# Minibinder substitutions against a cyclophilin-like protein

The target is a cyclophilin-like domain-containing protein from Oscillospiraceae.

Target sequence: MINLQIGERNLTAELEGNSSAQAFLELLQEGPVTVQMHDYGNFEKVGPLPTSLPENNQQITTEPGDIILYQGNSITVYYDVNTWNFTRLGRVQGVTQQELKDILGEGDVAITFTLSNS

Starting minibinder sequence: ESLRERRRRAREEFEINLEIFLEFMEDKYGDVDLEDPENADALEEFLEHVARFLEQARDNAEAILQ

Predicted starting complex, target first:
Amino acid sequence: MINLQIGERNLTAELEGNSSAQAFLELLQEGPVTVQMHDYGNFEKVGPLPTSLPENNQQITTEPGDIILYQGNSITVYYDVNTWNFTRLGRVQGVTQQELKDILGEGDVAITFTLSNS
Amino acid sequence: ESLRERRRRAREEFEINLEIFLEFMEDKYGDVDLEDPENADALEEFLEHVARFLEQARDNAEAILQ
């Protein structure tokens, strides 16, 4: 499990069982990662990771809450549906689409990713 | 799903994700002079992103059209 701190809100996500998600977990073991996110295409928030992670791309139709590795060195949080050849790192738990959109807000947002005490 | 419908879906998904990719590239490289030799590392990254996008597009279309 990992945490996403977005403003005053804290969300939890389950990680996928692939080597990309494992590499992301290992990155977070070194400390929190804050990503300055931008909204592209009105589907997602996207921002740069401090390093590249291995890709495990496959055809995925996103659901609200999907955390996607984009272009090897960027992380995305989807709040809508898009189909492409993506690597899923994990999925935010316990939110509806509208709740997630409200939490993320319109425009730019900073998300801090941390390891969760489960 | 017919082949005609699958081809339409592949085109629509490509168009959506091309727009996302172009916004990503504009955000990342829009203020970088890629012709300047000082920015050779940025040009290499740019080309790597293009190659990744094209590979993703190929693989997505193959998954739809097989």

All structures and binding outcomes here are computed predictions, and none comes from an experiment.

Design 1. For the H49E variant, the interface is predicted to bind better than in the starting design, which is the first baseline. In the binder's second helix, H49 lies against target Q71 and hydrogen-bonds to it. E49 bonds to Q71 through both backbone and side chain and also reaches target N73. Binder I20 and F24 gain packing, while E23 loses a hydrogen bond to the target G41 backbone and R52 loses its salt bridge with target E55. The gain plausibly comes from pairing a carboxylate with the target's amides. H49E is carried forward.

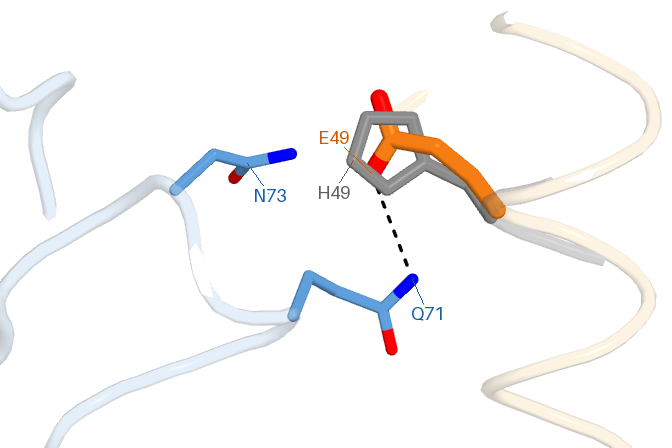
H49E beside target Q71 and N73, with the old side chain in gray, the new one in orange and target residues in blue. In every panel, a dashed line is a polar contact in that particular model; the text counts only contacts that most of the models share.

Design 2. Compared with the baseline, the I64N variant is predicted to bind tighter. Near the end of the second helix, I64 only grazes target Q59, whereas N64 hydrogen-bonds to it. Binder F14 also comes to rest on target W84. An amide probably suits the polar glutamine better than a hydrocarbon side chain does. I64N joins H49E in the baseline.

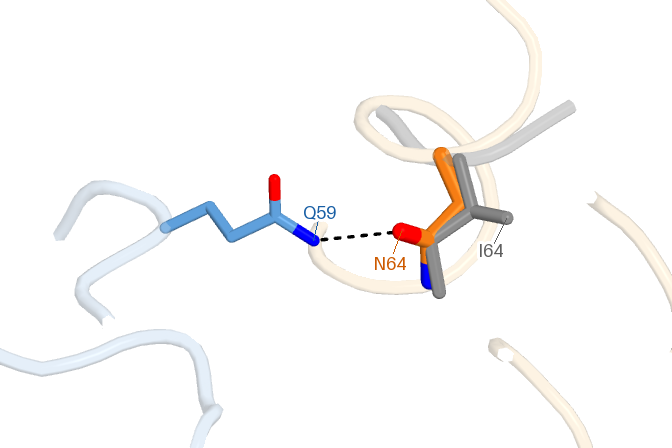
I64N beside target Q59.

Design 3. Swap in E13V and the design is predicted to be a much weaker binder. In the first helix, E13 lies against target T83, but V13 contacts target W84 instead. Binder F14 loses its contact with W84, and binder I20 comes away from target G41 and F43. The short, β-branched valine may disturb how this helix sits on the target. The baseline keeps E13.

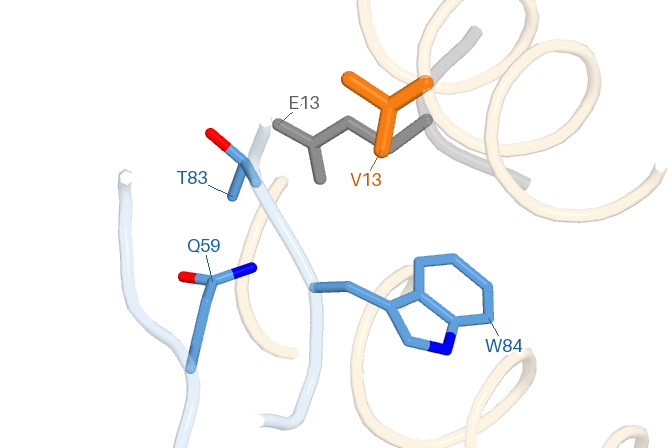
E13V with target Q59, T83 and W84.

Design 4. When F24R is introduced into the baseline, predicted binding is weakened. F24, in the first helix, nestles among target Y40, Y70, Q71 and S74. Arginine keeps the tyrosine contacts and hydrogen-bonds to S74, but leaves Q71, which also loses its contact with binder F21 and its bond to the binder E49 backbone. A flexible, charged side chain seems to fill this partly aromatic site less well than a phenyl ring. F24 stays.

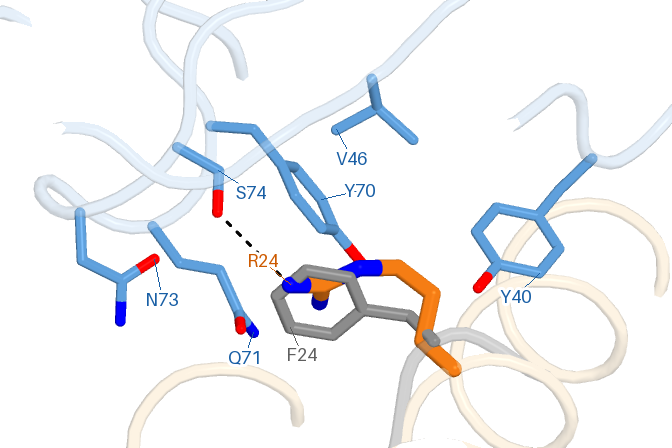
F24R among target Y40, V46, Y70, Q71, N73 and S74.

Design 5. Computationally, the binder carrying D27G binds comparably to the baseline. D27, late in the first helix, touches target Y40 and hydrogen-bonds to it, while glycine hardly reaches it. Binder I20 loses contact with target Y40 and G41, and binder F24 picks up target V46. Either the aspartate contributes little or the new packing offsets its loss. The substitution is not adopted.

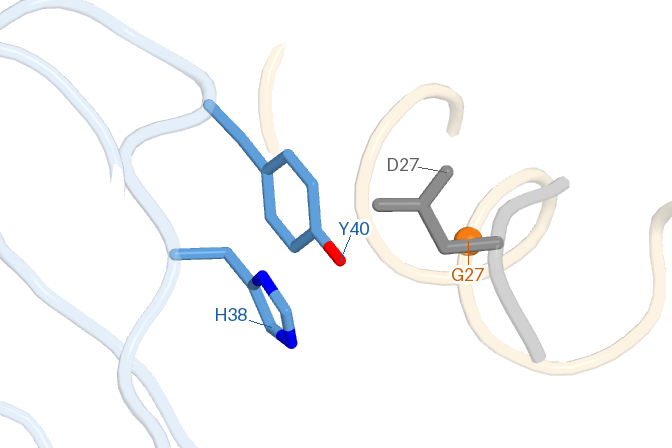
D27G near target H38 and Y40.

Design 6. For the F21A variant, the interface is predicted to bind far worse than the baseline's. The F21 ring, on the first helix, rests against target Q71, and alanine leaves only a glancing contact with target Y70. Binder F24 also loses Q71, although it gains target V46, and binder F14 loses target W84. Removing the ring probably leaves a gap and deprives neighboring side chains of support. F21 is retained.

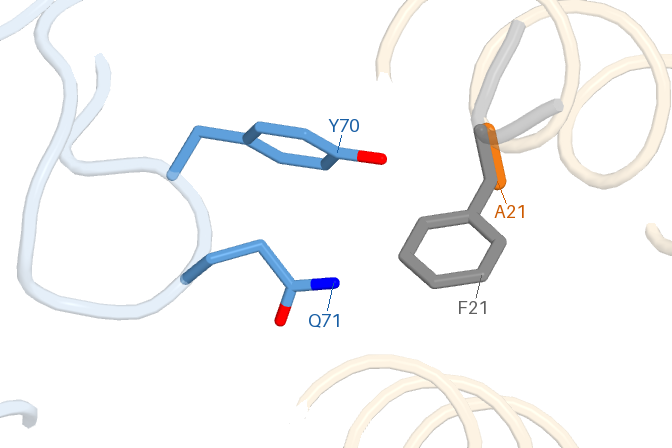
F21A with target Y70 and Q71.

Design 7. The E23M variant and the baseline are predicted to bind about the same. At this first-helix position, glutamate and methionine both lie against target Y40, and no other contact changes. The contact apparently depends on the body of the side chain rather than its charge. The baseline keeps E23.

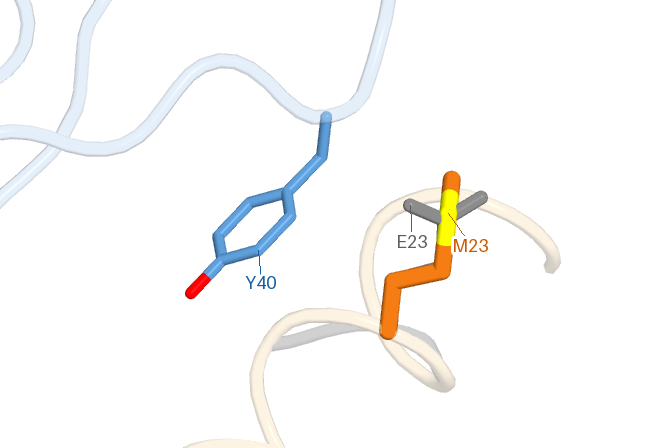
E23M beside target Y40.

Design 8. Swap in F24Y and the result is a weaker predicted binder than the baseline. The ring still contacts target Y40, Y70 and Q71, but trades its contact with target S74 for a hydrogen bond to target N73. As with arginine, a new hydrogen bond brings no net benefit, which suggests that the site prefers a ring without a polar tip. F24 stays.

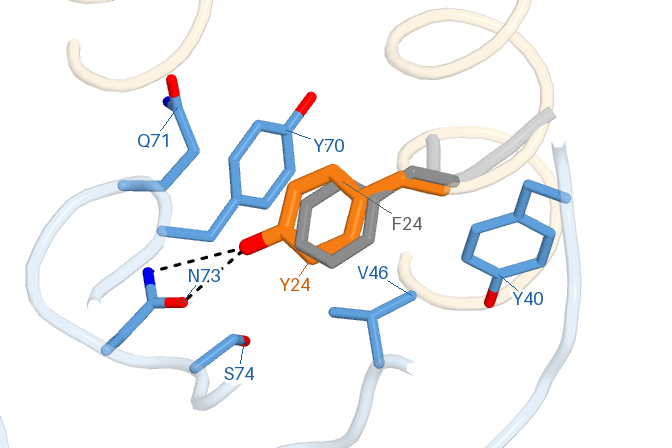
F24Y among target Y40, V46, Y70, Q71, N73 and S74.

Design 9. When F53D is introduced into the baseline, predicted binding is greatly weakened. F53, in the second helix, sits against target W84. Aspartate loses that contact and only brushes target Y70 and Q71. Nearby, Q71 loses its packing with binder F21 and a hydrogen bond with binder E49. The likely cost is losing an aromatic partner for the tryptophan while placing a charge where it is poorly solvated. The substitution is dropped.

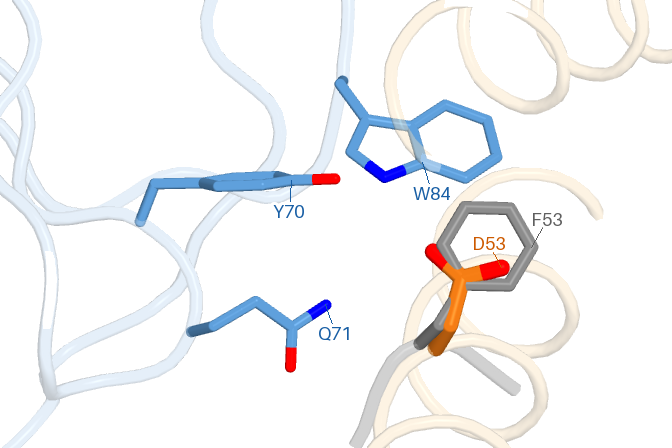
F53D with target Y70, Q71 and W84.

Design 10. Computationally, the binder carrying N17Q binds very unfavorably compared with the baseline. From the first helix, N17 hydrogen-bonds to target N82 and the backbone of target T83 while touching target W84. The variant yields no reliable bound structure, so its contacts cannot be described. Glutamine has the same amide on a longer arm, which suggests that these bonds depend on the reach of asparagine. N17 is retained.

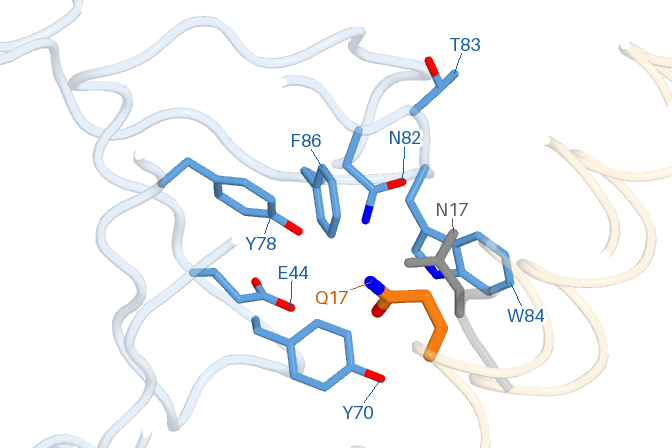
N17Q with surrounding target residues, including N82, T83 and W84.

Design 11. For the F53R variant, the interface is predicted to bind far worse than the baseline's. The phenyl ring that meets target W84 is removed, and the modelled complex is too uncertain to say where arginine goes. Together with F53D, this suggests that the position needs a hydrophobic side chain and suits neither charge. F53 stays.

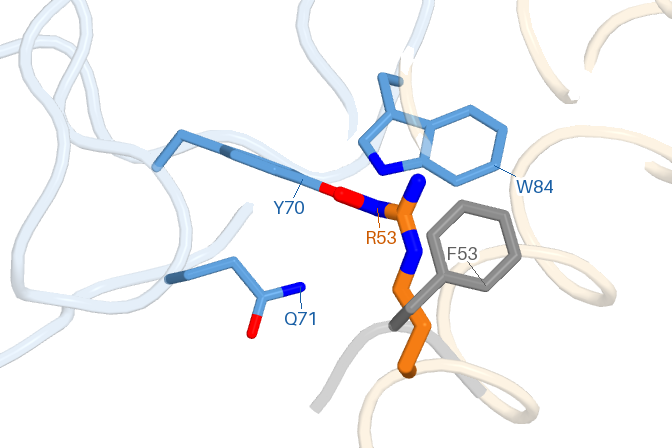
F53R with target Y70, Q71 and W84.

Design 12. Set against the baseline, the I16V variant is predicted to bind about the same. Both side chains reach from the first helix to target F43, and the other contacts hold. Valine is a carbon smaller but seems to offer the ring enough hydrophobic surface. The baseline keeps I16.

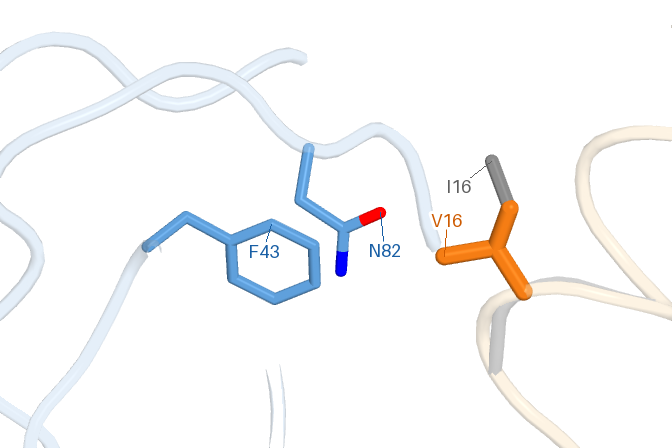
I16V near target F43 and N82.

Design 13. Swap in E45S and the design is expected to bind much like the baseline. Neither glutamate nor serine makes a lasting contact with the target from this second-helix position, which is consistent with size and charge mattering little here. The substitution is not adopted.

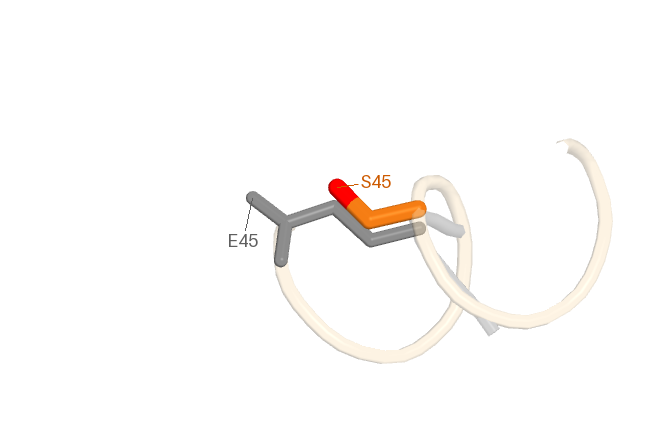
E45S, with no target residue near enough to be shown.

Design 14. When R52Q is introduced into the baseline, modelled binding is weakened. R52, in the second helix, lies along target Q71 and hydrogen-bonds to its backbone. Glutamine keeps the packing but bonds to target E55 instead, and binder F14, I20 and F24 each lose some packing. Arginine's long reach to the Q71 backbone may help hold the binder in position. R52 is retained.

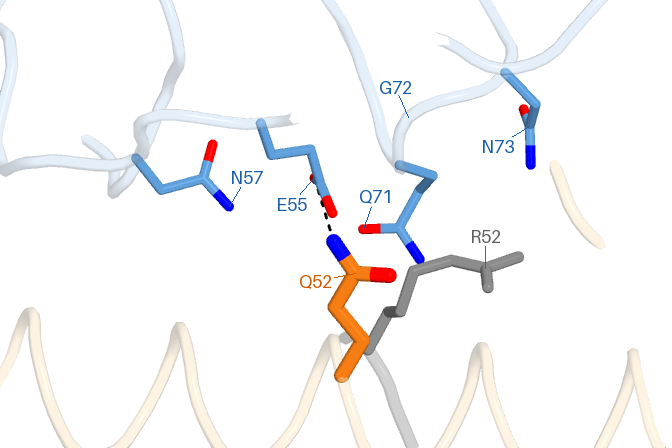
R52Q with target E55, N57, Q71, G72 and N73.

Design 15. Computationally, the binder carrying E23H binds comparably to the baseline. Histidine rests on target Y40 as glutamate does, with no changes elsewhere. Since acidic, hydrophobic and aromatic side chains all fare alike, the position appears tolerant. The baseline again keeps E23.

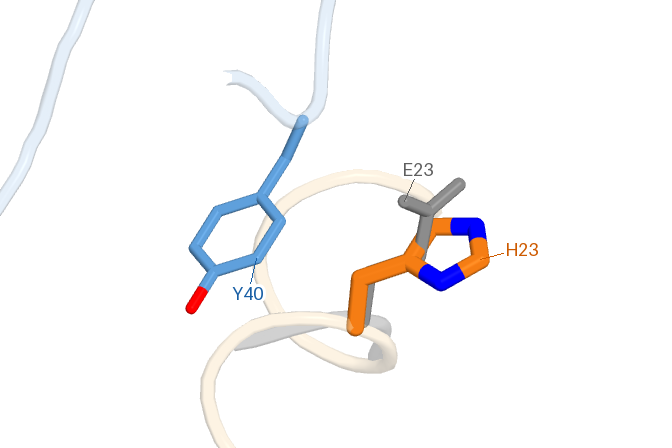
E23H beside target Y40.

Design 16. For the E13I variant, the interface is predicted to bind far worse than the baseline's. Isoleucine preserves the contact with target T83 and adds target W84, so losing T83 cannot explain both this result and E13V. In both, binder F14 leaves W84 and binder I20 leaves target G41. A β-branched hydrophobic residue may crowd the tryptophan, or the glutamate's charge may matter in a way the contacts do not reveal. E13 stays.

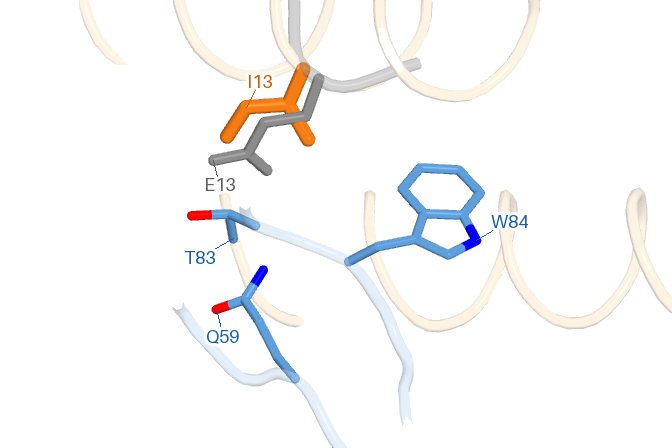
E13I with target Q59, T83 and W84.

Design 17. The A57L variant and the baseline are predicted to bind about equally. Alanine and leucine both touch target W84 from the second helix, although with leucine binder I20 loses contact with target Y40 and G41. There seems to be room for a larger side chain but no net benefit from it. The baseline keeps A57.

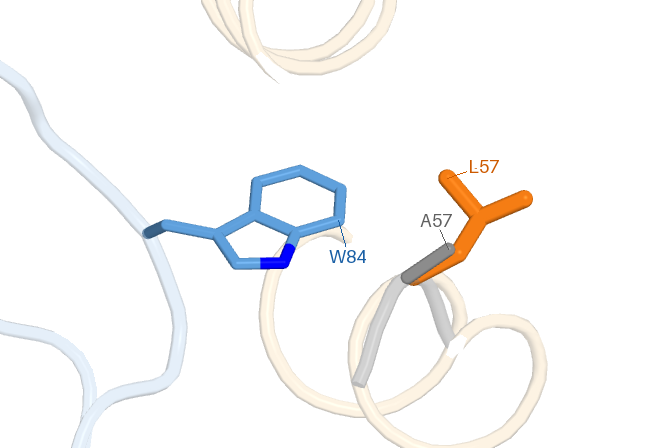
A57L beside target W84.

Design 18. Swap in N60Q and the design becomes a much weaker predicted binder than the baseline. N60, in the second helix, hydrogen-bonds to target Q59 and touches target W84. Glutamine contacts both, but its hydrogen bond moves to the backbone of target N85, and binder Q56 no longer packs against W84. The extra methylene probably carries the amide past its partner and disturbs the fit around the tryptophan. N60 is retained.

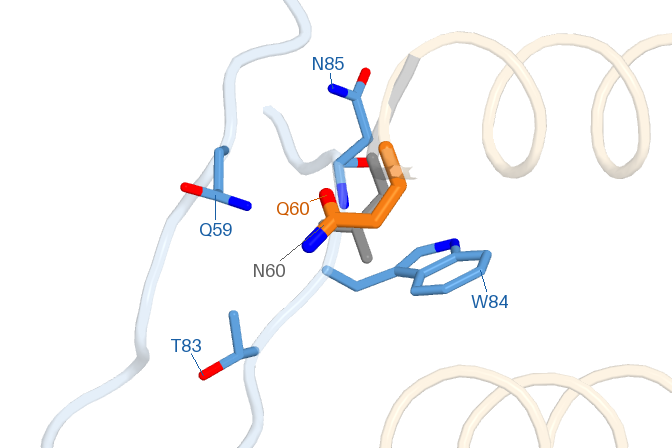
N60Q with target Q59, T83, W84 and N85.

Design 19. When E49Y is introduced into the baseline, predicted binding is weakened. Tyrosine still hydrogen-bonds to target N73, but only rests against target Q71, where glutamate forms hydrogen bonds. Binder I20, F21 and F24 lose packing, and the restored salt bridge between binder R52 and target E55 does not compensate. As in the comparison with histidine, glutamate's fuller bonding to Q71 and N73 seems preferable to a ring. E49 stays.

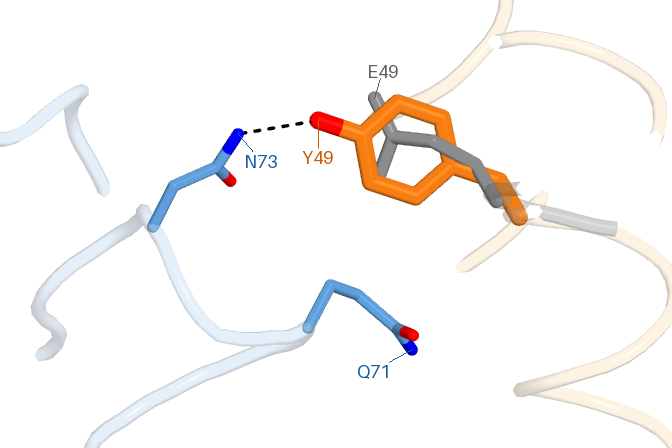
E49Y beside target Q71 and N73.

The best design overall is design 2, which carries H49E and I64N. It is predicted to bind far better than the starting design, and its interface is modelled with confidence.

Final sequence: ESLRERRRRAREEFEINLEIFLEFMEDKYGDVDLEDPENADALEEFLEEVARFLEQARDNAEANLQ

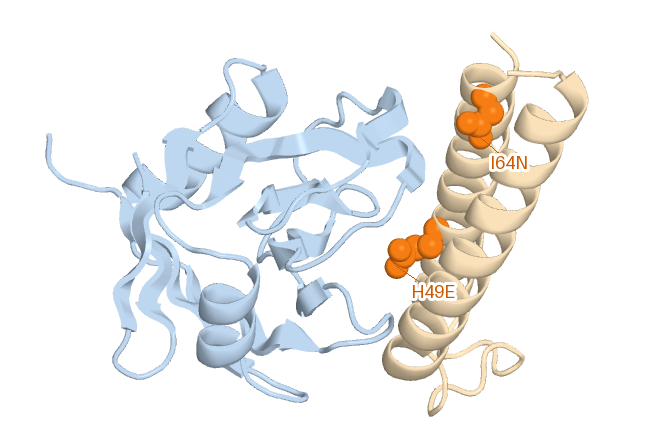
The whole final complex, with the target in pale blue, the binder in pale orange and the side chains that differ from the start as orange spheres.

Against this target, the predictions favor a binder with an aromatic center: F21 against target Q71, F24 among target Y40, Y70, Q71 and S74, and F53 against target W84. Around it they favor polar side chains whose reach matches their partners. Binder N17 bonds to target N82 and the T83 backbone, E49 to target Q71 and N73, R52 to the target Q71 backbone, and N60 and N64 to target Q59. Glutamate is also preferred at binder position 13, beside target T83.

On the binder, the predictions argue against lengthening N17 or N60 to glutamine, placing a charge at 53, trimming F21 to alanine, or putting a β-branched hydrophobic residue at 13. Smaller predicted penalties follow a polar tip at 24, a ring at 49 or glutamine at 52, even where the replacement makes a hydrogen bond of its own. Binder positions 16, 23, 27, 45 and 57 accept the substitutions tried with little change in predicted binding.